# Designing a minibinder against a DUF11 domain

The surface this binder covers is a stretch of beta strands and neighboring loops, where valine, leucine, phenylalanine and proline side chains lie among polar groups. It belongs to a DUF11 domain-containing protein from Erythrobacteraceae. All structures and outcomes here are computed predictions, with nothing measured in a lab.

Target: MFDHKFVIASMFAASVAFSTPSFAQTTVELQGDVKVVRIVEEAGKRVETYAEPTQVVPGDRLKFTTSYRNGTSELVENFVITNPLPKAVLLTDAGDFEVSVDGGETFGPLESRTVSLPEGGSRPAMLADVEQVRWTIASIAPGASGQVTYFASVR

Starting binder, 90 residues: MKSIYLKVSDNEIIVIDYEINKKQLYVQVFIYIKDKDIESISFKAEQFAPFDSQEEVDEFKKMSLEEKVEYLKEKSKELKKYDFEILGEE

In silico complex, binder last:
């Protein structure tokens, strides 16, 4: 049995040099969901329920949920989830997320955001000015899952 | 953000909203069904991040509208359920 190992080793070394993964995002799975918020009475109490949004009208309140899962064997830290709001909705509630009102150029608390006026100057941003929301997940253990949520109304 | 509009029927439109942020592409697919007798819409959404590299994002940017829609249909569970006509992008 002569020197088959040298040929195999050379081929494997060259292959390994080109197979390096370049992206952390392939290791955290994301899945979005949308529900419409409905208020029903159960045993005399007002209870929020969540239904498929099969017939919604302007003003209806929607719950947007992004679920994440770390399917790897490695700890993931400071994972950023950025959700642009669909054009058909307006943000209605503050939350534990940062917002952008400038096309995703900057993110921060809503209270620190301003909107430029066409003729110059600025005004404080409002919920209706929000174009994107962002969460930073401090850590996601291997196999761990979680969710982030925002609420918006149909325009 | 950009929106692609697809016609499914006289009363059914799909809107694909997408945003490119650095090397990420977030895609949201919204299905709007306008009832002819009642001014209402049905709202179904799918969200996914189809790209993991700047190269894939750059290739997507170069695609024609038809190529973008075909690529997204390949990645989407909801878009596969429909036959549609591309109306345009804005």
């Amino acid at each position: 049995m002569f020197d088959h190992k040298f040929v195999i080793a050379s081929m494997f070394a060259a292959s390994v040099a080109f197979s390096t993964p370049s992206f952390a995002q392939t290791t955290v799975e994301l899945q979005g969901d949308v529900k419409v918020v409905r208020i029903v009475e159960e045993a005399g109490k007002r209870v929020e329920t969540y239904a498929e949004p099969t017939q919604v009208v302007p003003g209806d309140r929607l719950k947007f949920t992004t679920s994440y899962r770390n399917g790897t064997s490695e700890l993931v830290e400071n994972f950023v989830i950025t959700n642009p709001l669909p054009k058909a909705v307006l943000l209605t509630d503050a939350g534990d997320f940062e917002v952008s009102v400038d096309g995703g150029e900057t993110f921060g608390p809503l209270e620190s955001r301003t909107v430029s006026l066409p003729e110059g100057g600025s005004r404080p941003a409002m919920l209706a000015d929000v174009e994107q929301v962002r969460w930073t997940i401090a850590s996601i253990a291997p196999g761990a899952s979680g969710q982030v949520t925002y609420f918006a109304s149909v325009r | 953000m950009k929106s692609i509009y697809l016609k499914v029927s006289d009363n059914e439109i799909i809107v694909i909203d997408y945003e490119i942020n650095k090397k990420q592409l977030y895609v949201q697919v919204f299905i709007y069904i306008k009832d002819k007798d009642i001014e209402s819409i049905s709202f179904k959404a799918e969200q996914f991040a189809p790209f993991d590299s700047q190269e894939e994002v750059d290739e997507f940017k170069k695609m024609s509208l038809e190529e973008k829609v075909e690529y997204l249909k390949e990645k989407s569970k909801e878009l596969k359920k429909y036959d549609f006509e591309i109306l345009g992008e804005e």

Each round mutates the best binder so far, called the reference, and is compared with it. Target residues are marked as such, and all others are the binder's.

## The proline loop and the hydrophobic patch

Round 1 combines D17->E, E19->L and Q28->N. D17 grazes target P86 and K87, E19 grazes target P84, G103 and Q132, and Q28 hydrogen-bonds to the backbone of target P84. The set is predicted to be damaging, and no reliable pose emerges. A shorter amide may miss that hydrogen bond, though any of the mutations could contribute.

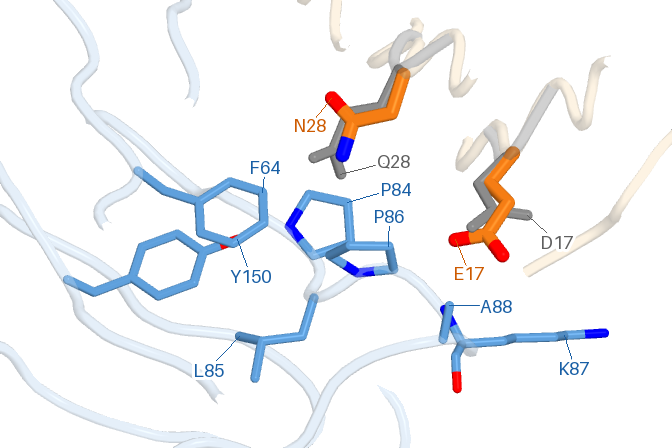
Q28->N and D17->E near target P84, P86 and K87, with old side chains gray, new ones orange and target residues blue. Only one of the repeated predictions is pictured each time, with dashes for its possible hydrogen bonds; the discussion ignores those that don't recur across predictions.

Round 2 tries F43->S and Q47->N. F43 rests against target V34, V56, L62, F64 and V89, while Q47 hydrogen-bonds to target N83. The pair is expected to reduce affinity. The binder's placement becomes uncertain, plausibly because serine cannot cover this hydrophobic patch.

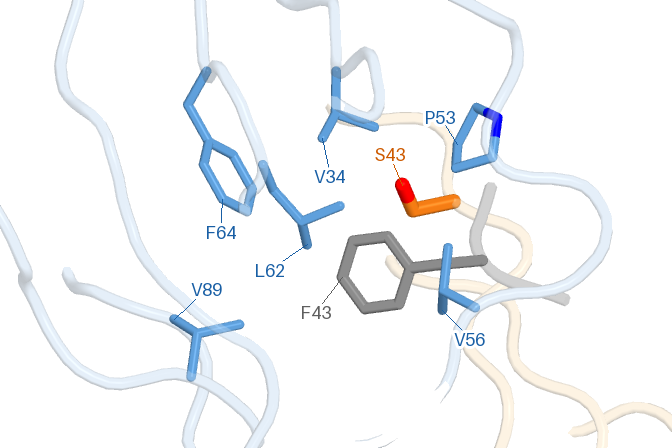
F43->S beside target V34, V56, L62 and F64.

Round 3 makes F43->N, A45->G and E90->D. Besides the ring on the patch, this alters light contacts from A45 to target V34 and from E90 to target K87. The prediction is very damaging, with no dependable pose. Asparagine suits an oily surface poorly, and glycine may loosen the strand.

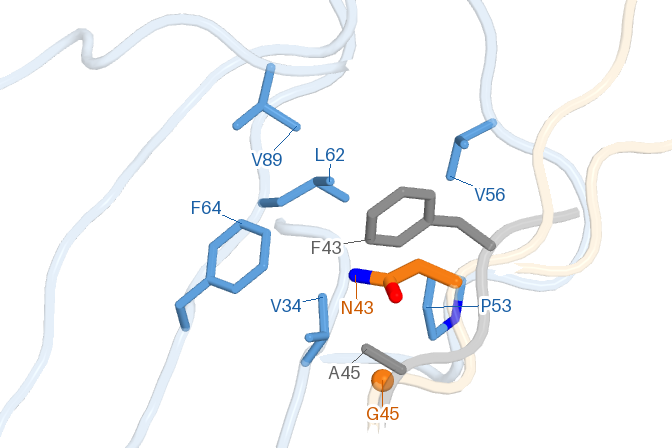
F43->N and A45->G near target V34, V56 and L62.

Round 4 brings E19->R, F30->W and F43->H. E19 lies near target P84, F30 leans on target F64 and P86, and F43 fills the patch. Expected affinity falls sharply, and the complex is unresolved. Histidine may be too polar, or tryptophan too bulky.

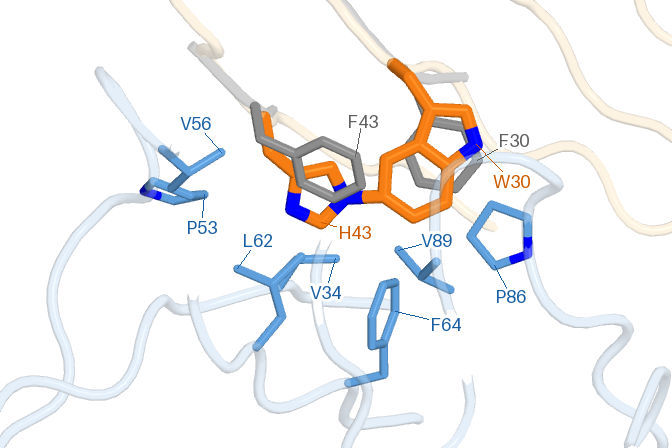
F43->H and F30->W among target V56, L62, F64 and P86.

Round 5 pairs F30->N, at the ring touching target F64 and P86, with D35->N, which has no steady contact. This is predicted to be advantageous and becomes the reference. N30 keeps only target P86, while Y26 gains target L30 and Q47 gains target G32. Less bulk may let the neighbors settle closer, although D35->N could share the credit.

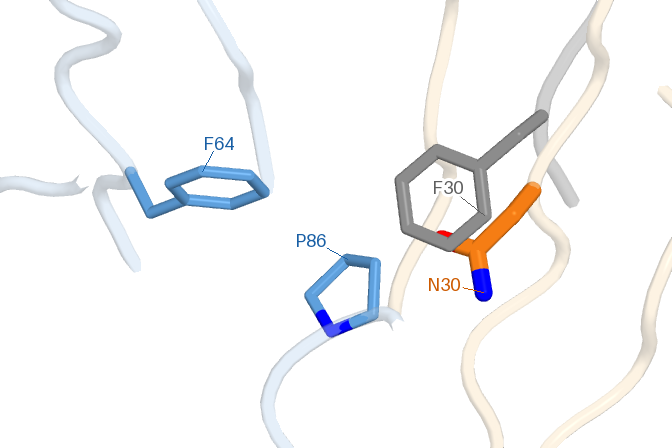
F30->N next to target F64 and P86.

## The strand edge and its flanks

In round 6, the mutations are E39->F and S42->Q. E39 brushes target V57, and S42 sits against target T54. They are expected to reduce affinity. The pose shifts, F39 only skims target V56, Q42 finds no steady partner, and S3 loses its hydrogen bond to target K87. The larger side chains apparently offer little in return.

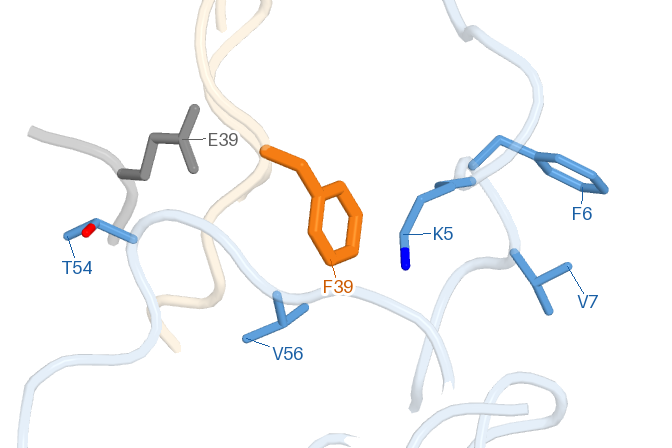
E39->F near target T54 and V56, with the old binder laid onto the new pose.

Round 7 tests M1->N and S40->V, where M1 contacts target P84 and S40 contacts target Q55. The result is predicted to be highly damaging, with no trustworthy pose. Losing either methionine's nonpolar contact or serine's hydroxyl could be responsible.

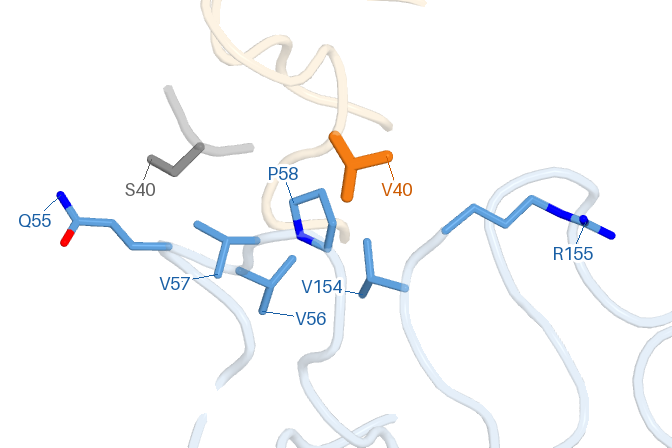
S40->V beside target Q55, V56 and V57.

Round 8 introduces S3->Y, Q24->H, E39->M and K44->R. S3 hydrogen-bonds to target K87, Q24 lies against target F79, and E39 and K44 graze target V57 and V34, respectively. A large drop in affinity is expected. No clear pose forms, perhaps because tyrosine cannot reproduce serine's short-range bond.

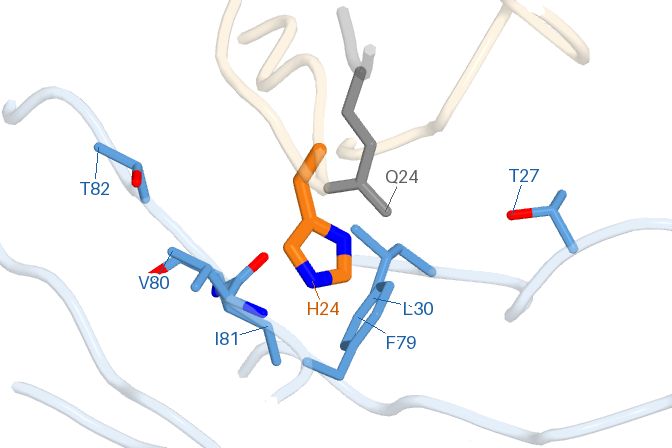
Q24->H near target F79, I81 and T82.

Round 9 applies Y32->R, F43->Y, Q47->R and K77->R. Y32 touches target A88, F43 occupies the patch, and K77 has no steady partner. Q47 contacts target G32 and hydrogen-bonds to target T66 and N83. The combination is predicted to be very damaging and leaves the pose undetermined. Tyrosine may bury a hydroxyl unfavorably, and the arginines at 32 and 47 may crowd the interface.

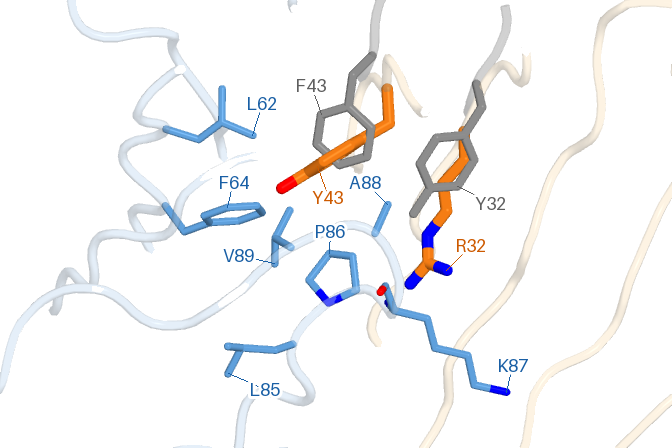
F43->Y and Y32->R near target L62, F64 and A88.

Round 10 consists of S40->T, Q47->G and E90->K. S40 meets target Q55, Q47 bonds to target T66 and N83, and E90 skims target K87. These are expected to enhance affinity greatly, and all three enter the reference.

T40 and K90 keep the old contacts, while G47 has no steady one. The binder shifts, giving up contacts from S42 to target T54 and A45 to target V34. Both I41 and S42 gain hydrogen bonds to the backbone of target Q55, and E46 reaches target G32. Threonine favors strands and glycine frees space, so together they may improve strand pairing, but no mutation is tested alone.

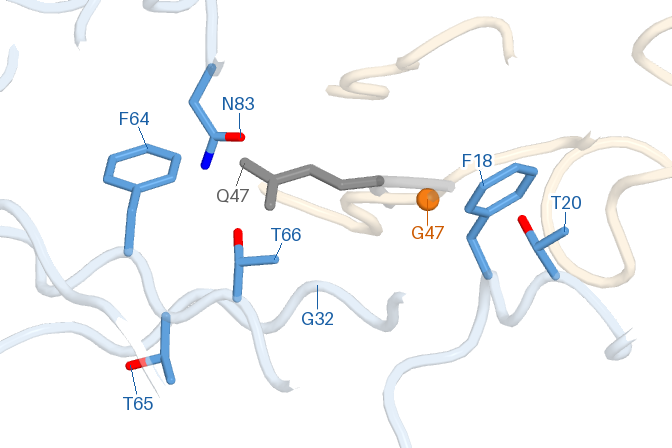
Q47->G beside target G32, T66 and N83.

Round 11 makes N30->Q, I31->Q, E39->N and F43->L. N30 touches target P86, I31 has no steady contact, E39 brushes target V57, and F43 spans the patch. The predicted effect is severely damaging, with no credible pose. Leucine may underfill the patch, or glutamine at 31 may weaken the binder's own fold.

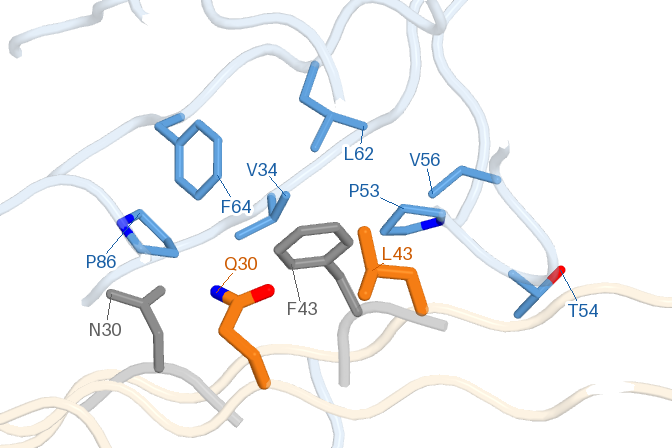
F43->L and N30->Q near target V56, L62, F64 and P86.

## Across both sides of the site

Round 12 combines E19->L, Q28->N, E46->F and A49->I. E19 and Q28 rest on target P84, E46 touches target G32 and hydrogen-bonds to target N83, and A49 has no steady partner. The set is predicted to be advantageous and becomes the reference.

In a shifted pose, F46 covers target G32, D33 and F64, L19 keeps target P84, and N28 takes over target P86 from N30. I49 stays out of contact. Y26 leaves target L30 and T82 to lie on target P84 and bond to its backbone. Added nonpolar packing is a plausible explanation. E19->L and Q28->N also appear in round 1, so their effect may depend on the surrounding sequence.

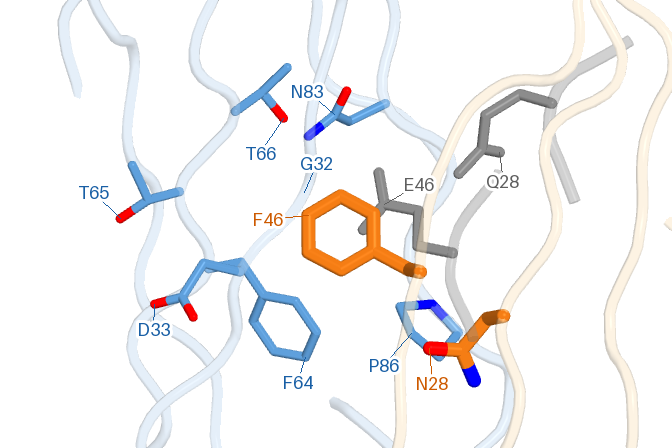
E46->F and Q28->N near target G32, D33, F64 and P86.

Round 13 tries L19->I, Y26->Q and K77->I. L19 and Y26 both contact target P84, Y26 also bonds to its backbone, and K77 has no steady contact. Affinity is expected to drop steeply. I19 and Q26 still touch target P84, but the pose moves and M1 loses it. Q26 now bonds to the backbone of target T82, N28 bonds to that of target P84, and F48 meets target T66. These contacts hardly explain so large a loss, though a ring may suit proline better.

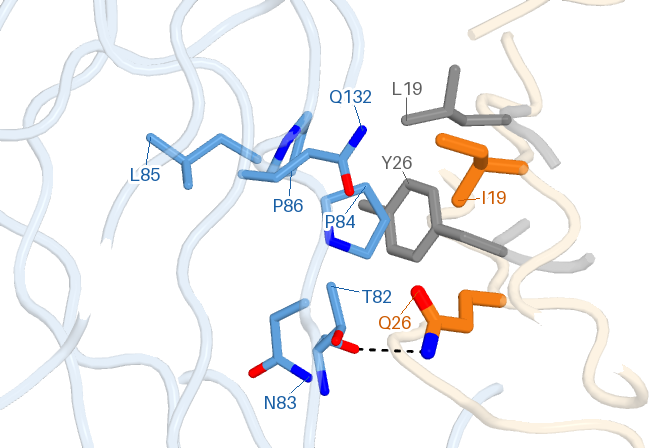
Y26->Q and L19->I around target T82 and P84.

Round 14 brings D17->E, N30->P, F46->N and K90->E. D17 lies against target K87 and bonds to its backbone, N30 grazes target A88, F46 covers target G32, D33 and F64, and K90 skims target K87. This is predicted to be damaging. E17 and E90 preserve their contacts, but P30 has no steady partner and N46 only brushes the surface. As the pose shifts, F48 gains target T66, Y26 loses its hydrogen bond, and F43 loses target V34 and F64. Thinner packing or a proline-distorted strand could be the cause.

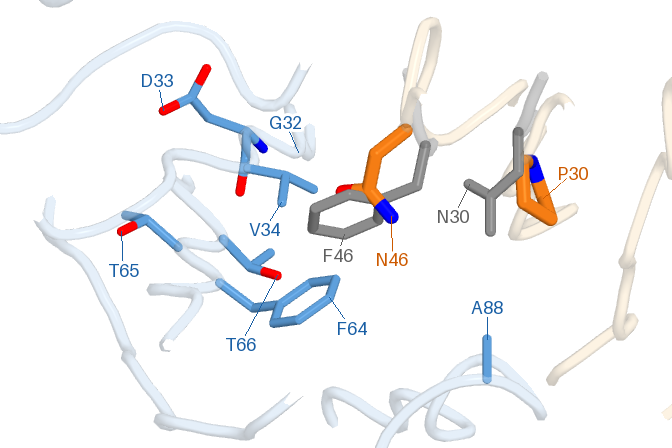
F46->N and N30->P near target G32, D33, F64 and A88.

Round 15 tests D17->G, Y26->N, Y32->N and K77->R. D17 and Y26 bond to the backbone at target K87 and P84, respectively, Y32 grazes target A88, and K77 has no steady partner. The set is expected to reduce affinity greatly. The binder adopts a different pose in which none of the new residues holds a contact, probably because both loop anchors are gone.

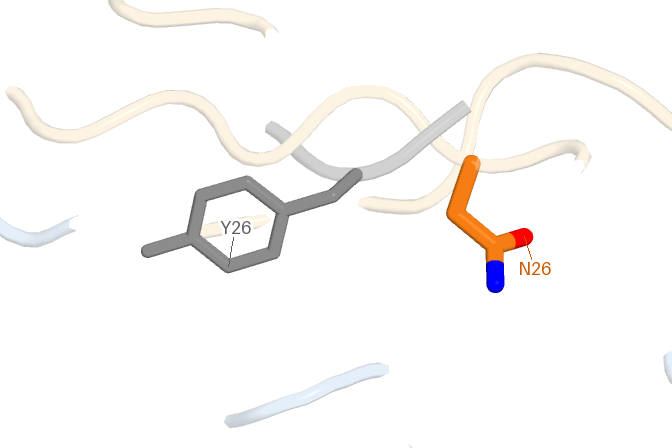
Y26->N with the old binder laid onto the new pose and no target residue close enough to draw.

Round 16 makes Y26->R, I41->F, F43->D and F48->N. Y26 holds target P84, I41 pairs with the backbone of target Q55 and V56, F43 fills the patch, and F48 touches target L30. The prediction is heavily damaging, with no convincing pose. Three aromatic contacts disappear, and burying aspartate in the patch is likely costly.

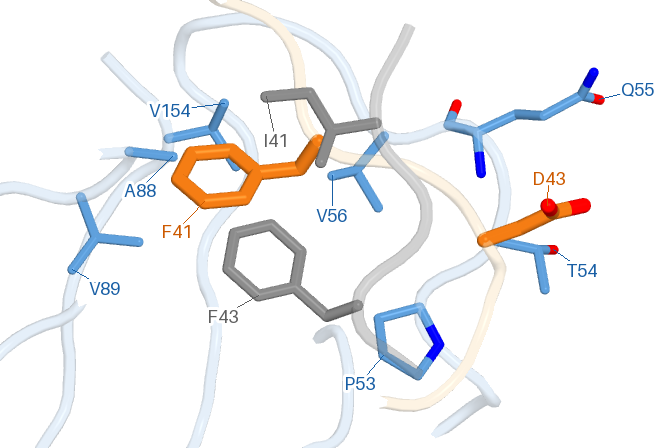
F43->D and I41->F near target P53, Q55, V56 and V89.

## What this target wants

The best design comes from round 12 and carries the mutations of rounds 5, 10 and 12. It is predicted to be far better than the start, with a confidently modelled interface.

Final binder: MKSIYLKVSDNEIIVIDYLINKKQLYVNVNIYIKNKDIETISFKAFGFIPFDSQEEVDEFKKMSLEEKVEYLKEKSKELKKYDFEILGEK

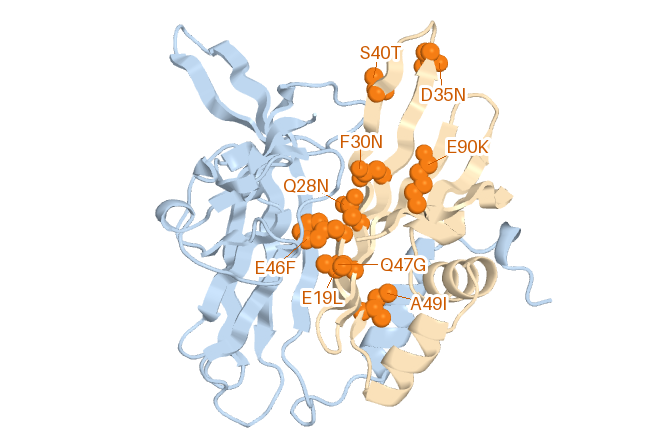
The final complex, with the target pale blue, the binder pale orange and side chains that differ from the start as orange spheres.

The predictions favor phenylalanine at 43, on the patch around target V34, V56, L62, F64 and V89. Every variant replacing it fares worse, although each carries other mutations. Beside it, they favor a strand running through T40, I41 and S42 that hydrogen-bonds to the backbone at target P53, Q55 and V56. Further along, F46 and F48 supply aromatic packing, with glycine between them.

At the target's proline loop, the favored design places nonpolar M1 and L19 and aromatic Y26 on target P84, small amides at 28 and 30, and short polar S3 and D17 at target K87. The predictions argue against polar or charged side chains on the hydrophobic patch, giving up the rings at 26 and 46, and adding bulk at 30 or 42.